Side-chain swaps in a minibinder against a polymerase nucleotidyl transferase domain-containing protein

The target was a bacterial polymerase nucleotidyl transferase domain-containing protein.

Target sequence: MSNSVDQVIAKIAFAFNRIFNDFKGIYLFGVHTDGKLHEDEDIELAAIFDIEDKSKREQIWPIIGKIETEMDVCIDLYPYTEESFKKDEEIYNEVMEEGIFYNNKGQRAAAPGNQGLK

Starting binder sequence: MSLKKRILAELARVFGGNKIAAFLALRIVEDALKGRADLVANLAKKFTREQFEKLYPVISKYFSREELEIVARHAEREPELREFAEVVRERLSR

A model of the two together, with the target as the first chain:
């Protein structure tokens, strides 16, 4: 059974929000911003936290792997702070051009001009 | 079936059906290739050298020698991934 991109992101956000009290939200970017699930493509995500370090990464990756398996999707997630996100200019610029923000409860935020961290 | 899903299925078989280990292993390879090995360096402790040796035949079918050279170069910058990088370089030299 196919799952929507929104359902995948909501599941990730729900898991992150329960585990990390500093999780701020997720930007969707890349081909899945058209609202269709492209089964042969990775769902590209930028997840924003107040603190991002190796210990947090160690907890993140098993969560993503479990969701990939359960929902039969491929996910390419990039964890950031707001500062490290802006410094990764290639990803940041792509996200700011066409990205969609989901808050820490997995809900789509307001449309274009979305800063994501209000 | 996507290429990534095919690789993951083969890795899971190598790791005794462990789909999470397969995901983590492929994540190491992909992030090292992208120059982001620091994002995944801590995952190395979940694997033995023997597991990295079992990983190599799978990834060698899907990544070019040039890509695997990049993987090794980036991975060896991270102390936790030096054993992984050694395995890759040893296999590339054969």

All structures and effects on binding were computed, not measured, and reflect how a structure prediction model judged the interface.

Trial 1. The binder received S to R at position 2, K to R at position 4 and F to H at position 23, and scored far below the starting design. Originally, S2 lay at the interface edge, K4 in helix 1 formed salt bridges with target D42 and E68, and F23 in helix 2 rested against target W61, I64, G65 and E68. The variant could not be placed reliably on the target, and no single swap could be blamed.

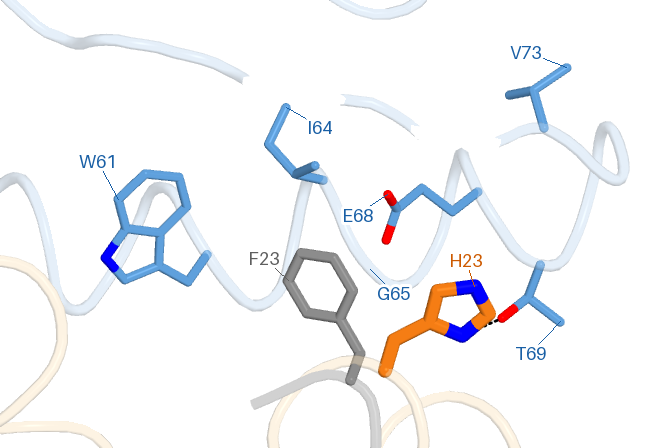
F to H at position 23, with the old side chain in gray, the new one in orange and target residues, including W61, I64, G65 and E68, in blue. In every panel, a dashed line is a polar contact in that particular model; the description keeps to bonds found in a majority of the models.

Trial 2. K to L at position 4, made alone, was predicted to be very harmful. The lysine had paired with target D42 and E68, lain against C74 and hydrogen-bonded to the I75 backbone. Leucine offers neither charge nor a side-chain hydrogen bond, which probably explains why no convincing complex emerged.

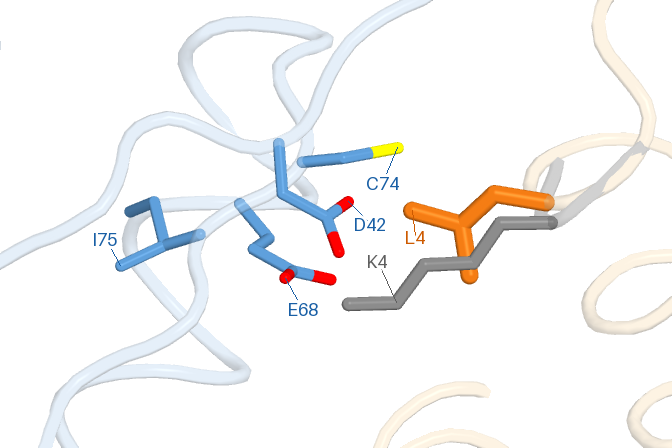
K to L at position 4, overlaid on the earlier design's pose, with target D42, E68, C74 and I75.

Trial 3. R to Y at position 36 and V to F at position 40, both in helix 3, came out far behind in the prediction. R36 had leaned on target Y78 and formed a salt bridge with D88, while V40 touched target W61. The variant's placement was uncertain. Tyrosine cannot keep the charge pair, a plausible cost that was not separated from the added bulk at position 40.

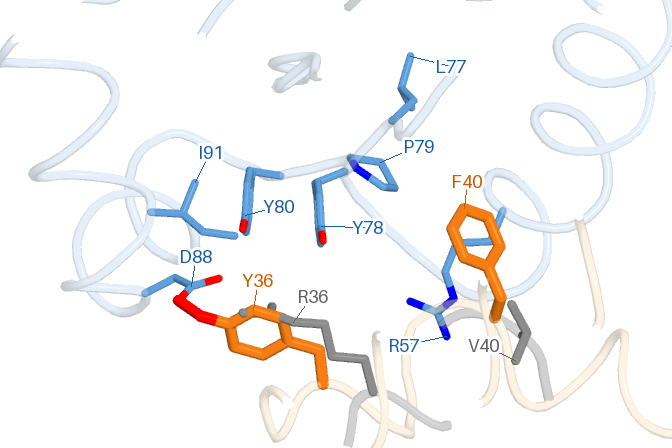
R to Y at position 36 and V to F at position 40, with target R57, Y78, P79 and D88.

Trial 4. K to M at position 4, K to H at position 5 and F to R at position 23 had a strongly negative predicted effect. The lysines had engaged an acidic stretch of the target, K4 at D42 and E68, and K5 at D72. No dependable pose was found. Given trial 2, removing the charge at position 4 may have been enough to cause this.

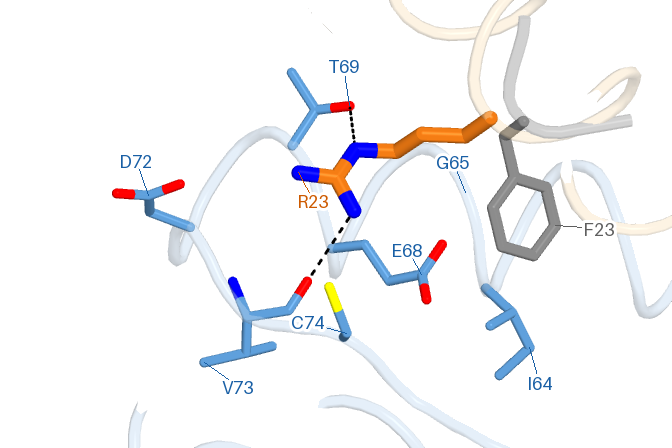
F to R at position 23, with target I64, G65, E68 and D72.

Trial 5. L to V at position 24 and N to D at position 42 scored far below the starting design. L24 in helix 2 had contacted target W61, and N42 in helix 3 had hydrogen-bonded to the backbone of target K54. Valine has less reach than leucine, and aspartate might be repelled by target E58, but without a trustworthy pose both explanations remained conjecture.

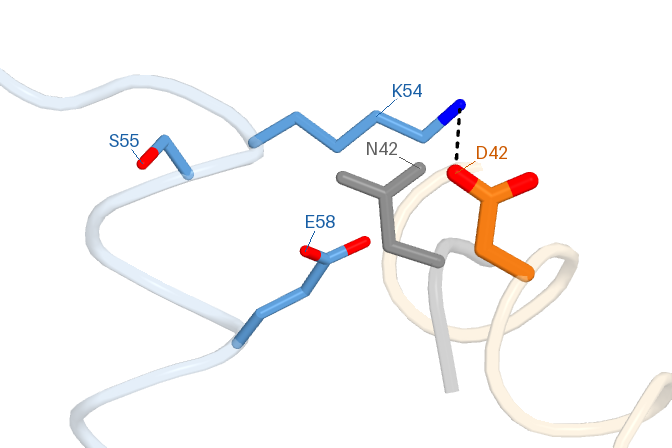
N to D at position 42, with target K54, S55 and E58.

Trial 6. S to I at position 2 with R to Y at position 36 was predicted to be very harmful. S2 had only grazed target E39, D40 and C74, whereas R36 had engaged target Y78 and D88. As in trial 3, the binding mode became unclear, casting suspicion on the shared tyrosine swap without isolating it. The starting sequence remained the best design so far.

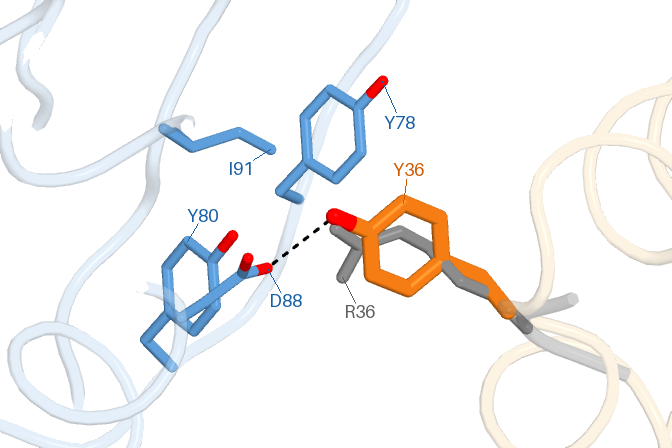
R to Y at position 36, with target Y78, Y80, D88 and I91.

Trial 7. D to E at position 38 was predicted to be helpful and gave the best design so far. Both residues hydrogen-bonded to target R57 through their own backbone, so the contacts did not explain the gain. Glutamate generally suits helices better than aspartate and may have steadied helix 3.

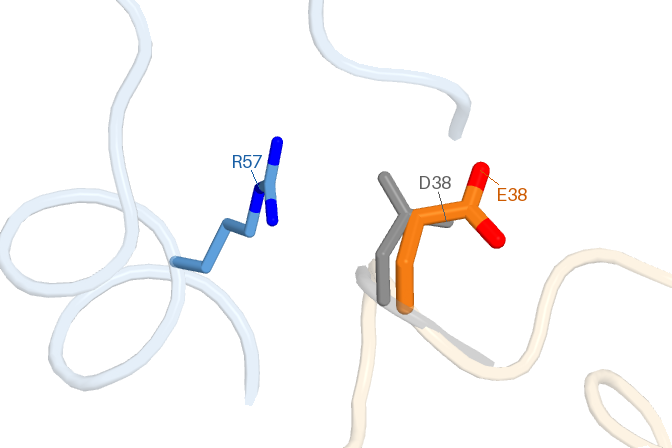
D to E at position 38, with target R57.

Trial 8. K to R at position 5 and T to S at position 48 scored below the best design so far and were dropped. Arginine kept the salt bridge and backbone hydrogen bond to target D72 and reached the E39 backbone, but lost the lysine's close fit against D72 and C74. That fit may have mattered more than the added bond. Binder position 48, in a loop, had no lasting target contact with either residue, though an indirect effect was possible.

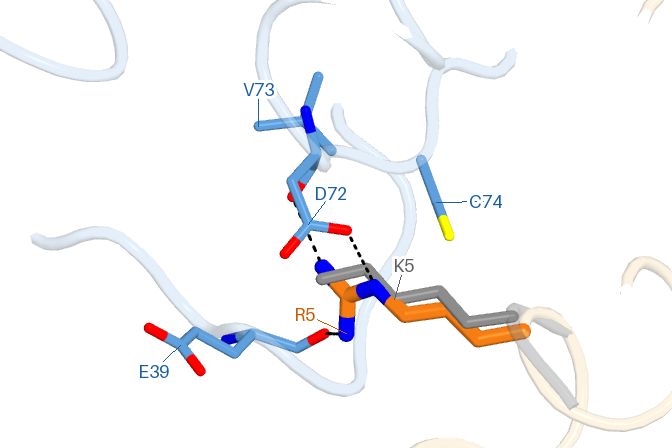
K to R at position 5, with target E39, D72, V73 and C74.

Trial 9. K to R at position 5, I to E at position 20 and T to S at position 48 came out far behind in the prediction. I20 in helix 2 had sat against target G65 and K66, and the variant had no well-defined pose. Only the glutamate distinguished it from trial 8, so the further decline suggested that a carboxylate fits poorly against this face of the target helix.

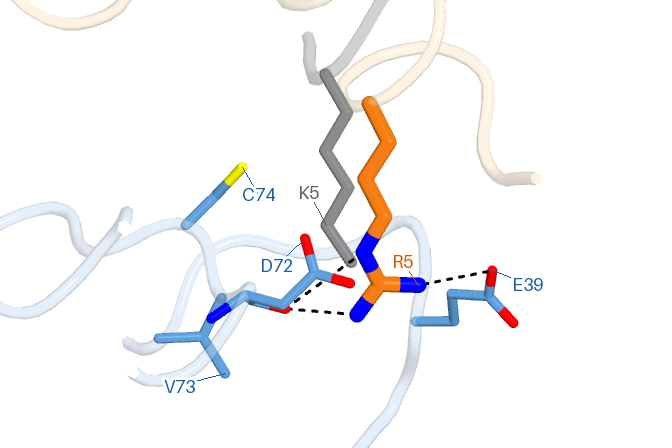
K to R at position 5, beside target E39, D72 and C74.

Trial 10. K to R at position 5, N to V at position 42 and P to E at position 57 had a positive predicted effect, and all were carried forward. V42 traded a hydrogen bond to the target K54 backbone for packing against K54, R57 and E58, whose side chains offer nonpolar stems beneath their charged tips. R5 retained contact with target D72 and C74. Binder position 57 stayed off the interface, although removing proline might have stabilized helix 4. The credit could not be divided among the swaps.

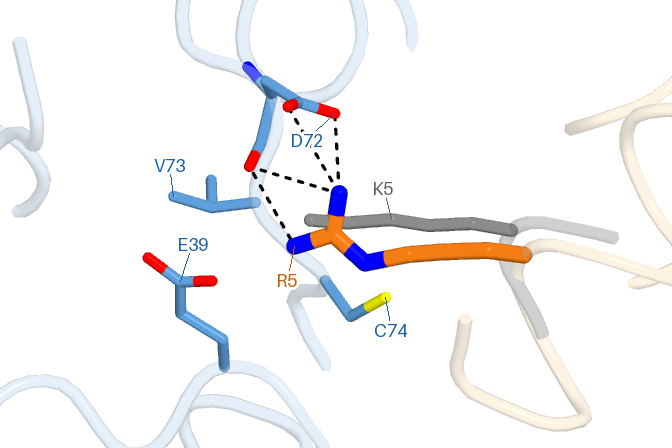
K to R at position 5, near target E39, D72, V73 and C74.

Trial 11. L to M at position 39 was predicted to be harmless but brought no gain and was not kept. In helix 3, both residues lay against target R57 and P79 and hydrogen-bonded to W61 through their backbone, so similar nonpolar side chains seemed interchangeable. A close approach between binder D31 and target D76, both acidic, disappeared without net benefit.

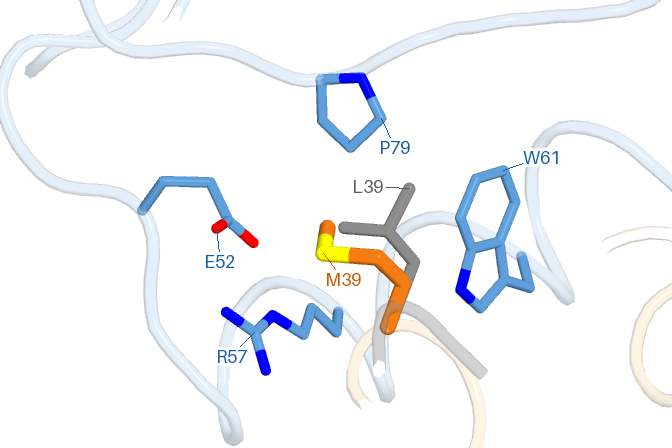
L to M at position 39, with target E52, R57, W61 and P79.

Trial 12. V to P at position 42 scored far below the best design so far. Proline still touched target K54 and E58 but lost the valine's contact with R57. It also lacks the backbone amide hydrogen that a helix relies on, so strain in helix 3 may have added to the penalty.

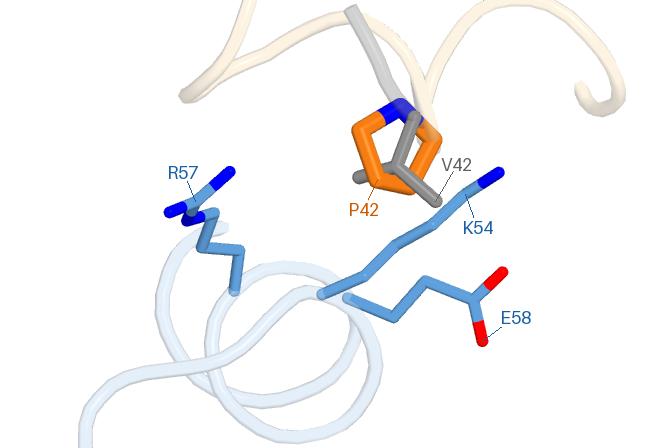
V to P at position 42, with target K54, R57 and E58.

Trial 13. F to E at position 23, V to I at position 40 and E to H at position 80 were together predicted to be very harmful. F23 had contacted target I64, G65 and E68, V40 had met target W61, and E80, in a binder loop, had paired with target K54. The variant could not be positioned with confidence. Repulsion between the new glutamate and target E68 and loss of the K54 salt bridge were both plausible causes.

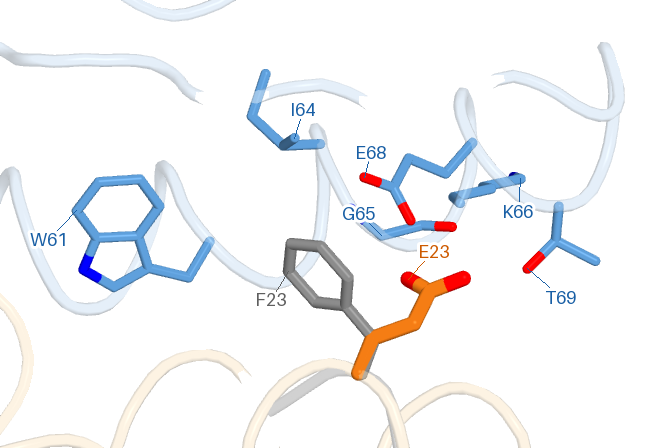
F to E at position 23, overlaid on the earlier design's pose, with target W61, I64, G65 and E68.

Trial 14. R to K at position 5 and N to D at position 18 came out ahead in the prediction, giving the best design so far. The restored lysine kept its polar contacts with target D72 and again nestled against that residue as well as C74. Binder position 18, in a loop, made no persistent contact before or after, and S2 lost its contact with target D40. As in trial 8, lysine seemed preferable at position 5, though neither trial tested it alone.

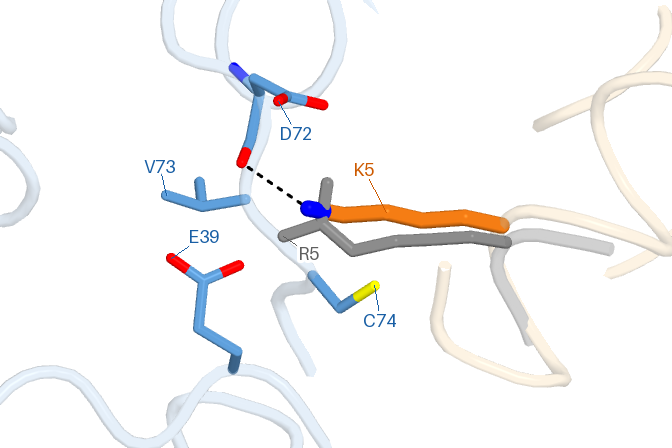
R to K at position 5, with target E39, D72, V73 and C74.

Trial 15. F to T at position 23 scored above the best design so far and was kept. The ring had covered target W61, I64, G65 and E68, whereas threonine only brushed G65, E68 and T69. Binder R27, a helical turn away, moved its salt bridge from target D76 to E68 and gained a hydrogen bond to the I75 backbone. Binder K4 lost target E68, I20 lost target G65, and S2 regained target D40. The smaller side chain may have helped by making room for R27.

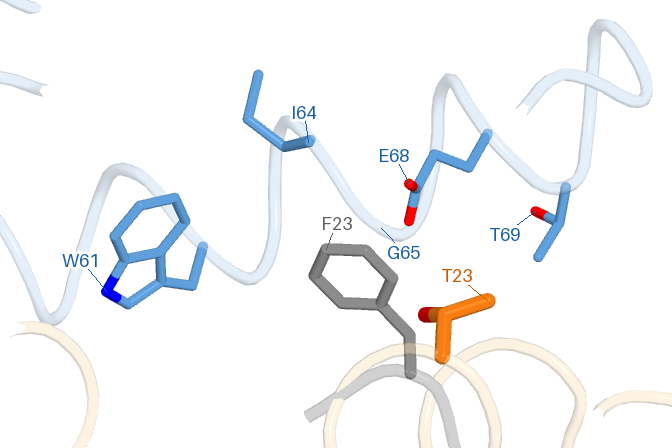
F to T at position 23, with target W61, I64, G65, E68 and T69.

Trial 16. L to K at position 39, V to Y at position 42 and E to D at position 80 had a strongly negative predicted effect. L39 had rested on target P79, V42 had fitted among target K54, R57 and E58, and E80 had paired with target K54. No reliable complex was obtained. A positive charge near target R57, a bulky ring at position 42 or a shorter acid at position 80 could each have contributed.

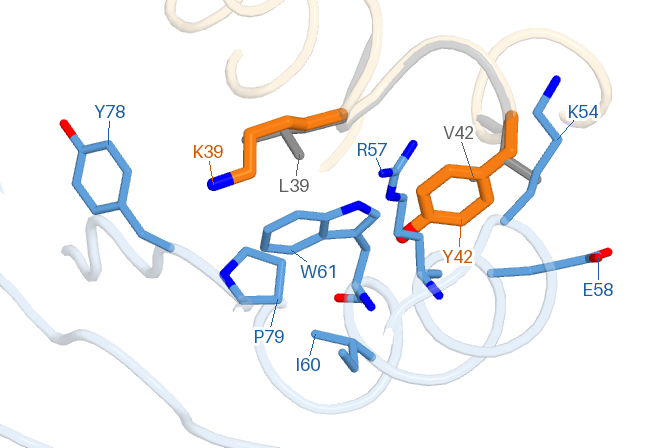
V to Y at position 42 and L to K at position 39, overlaid on the earlier design's pose, with target K54, R57, E58, W61 and P79.

Trial 17. R to V at position 36 was predicted to be harmful and was discarded. Arginine had lain along target Y78 and formed a salt bridge with D88, while valine made no sustained contact. This isolated swap suggested that the site rewards a long, positively charged side chain, in keeping with trials 3 and 6.

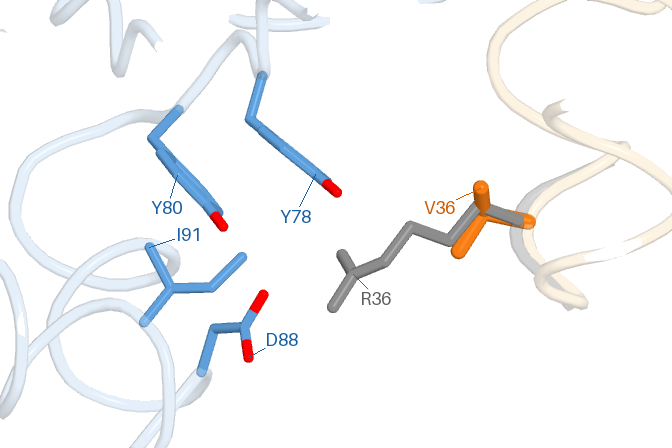
R to V at position 36, with target Y78, Y80, D88 and I91.

Trial 18. V to W at position 40 scored about level with the best design so far and was not adopted. Valine had touched only target W61, while tryptophan also reached R57, I60, L77 and P79. Binder I20 regained target G65, and R27 switched its salt bridge from target E68 to D42 and touched D76. However, binder L39 lost its hydrogen bond to target W61, and S2 left target D40. The gains and losses apparently cancelled, and bulk at position 40 became a less likely explanation for trial 3.

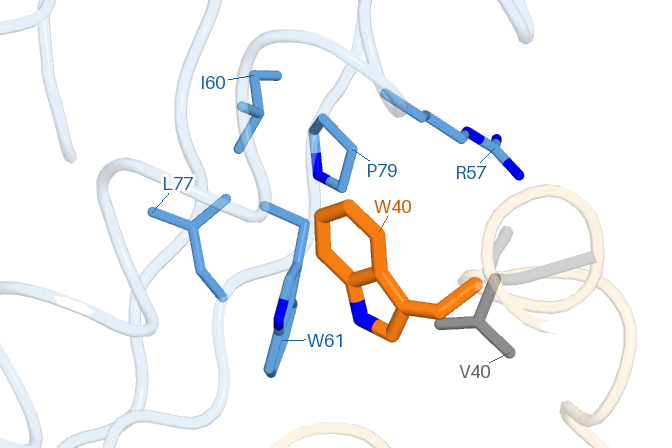
V to W at position 40, with target R57, I60, W61, L77 and P79.

Trial 19. S to K at position 2 had a neutral predicted effect, and serine was retained. Serine had sat against target D40, which lysine only skimmed, forming no salt bridge. This end of the binder may be too mobile to benefit from an added charge.

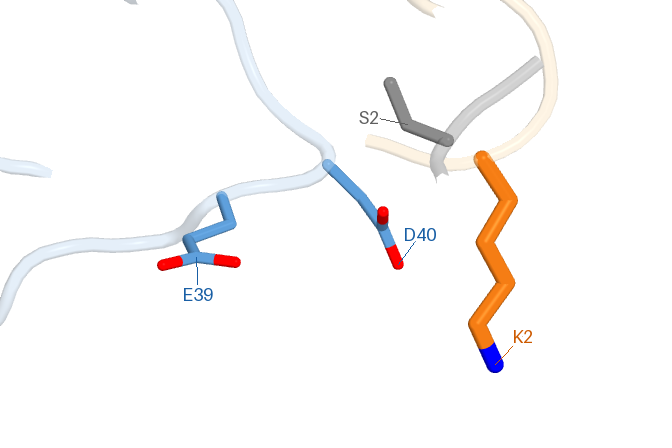
S to K at position 2, with target E39 and D40.

The overall best design came from trial 15 and scored far above the start, with a confidently predicted interface. It carried N to D at position 18, F to T at position 23, D to E at position 38, N to V at position 42 and P to E at position 57.

Final binder sequence: MSLKKRILAELARVFGGDKIAATLALRIVEDALKGRAELVAVLAKKFTREQFEKLYEVISKYFSREELEIVARHAEREPELREFAEVVRERLSR

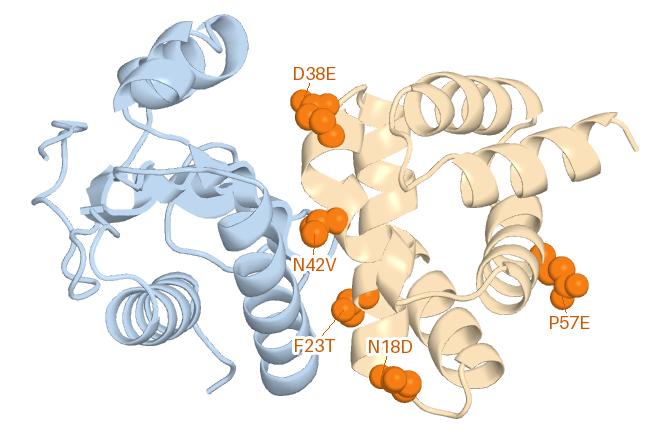
The whole final complex, with the target in pale blue, the binder in pale orange and side chains that differ from the start as orange spheres.

Overall, the predictions favored nonpolar contact around target W61, supplied by binder L24, V40 and L43, with leucine or methionine at position 39 against target P79. Around this patch, they favored long basic side chains facing the target's acids: K4 at D42, K5 at D72, R27 at E68, K34 at D76, R36 at D88 and K45 at E58. Binder E80 supplied the reverse pairing with target K54. Among these charged residues, only K4 and R36 were tested singly, and both mattered.

Single swaps also supported a small threonine at position 23 and glutamate at position 38, while the compact valine at position 42 helped as part of a combination. The predictions argued against removing the positive charge at positions 4 or 36, placing glutamate at position 20 or putting proline at position 42. Wider contact was not in itself an advantage, since tryptophan at position 40 brought no predicted gain and trimming position 23 did.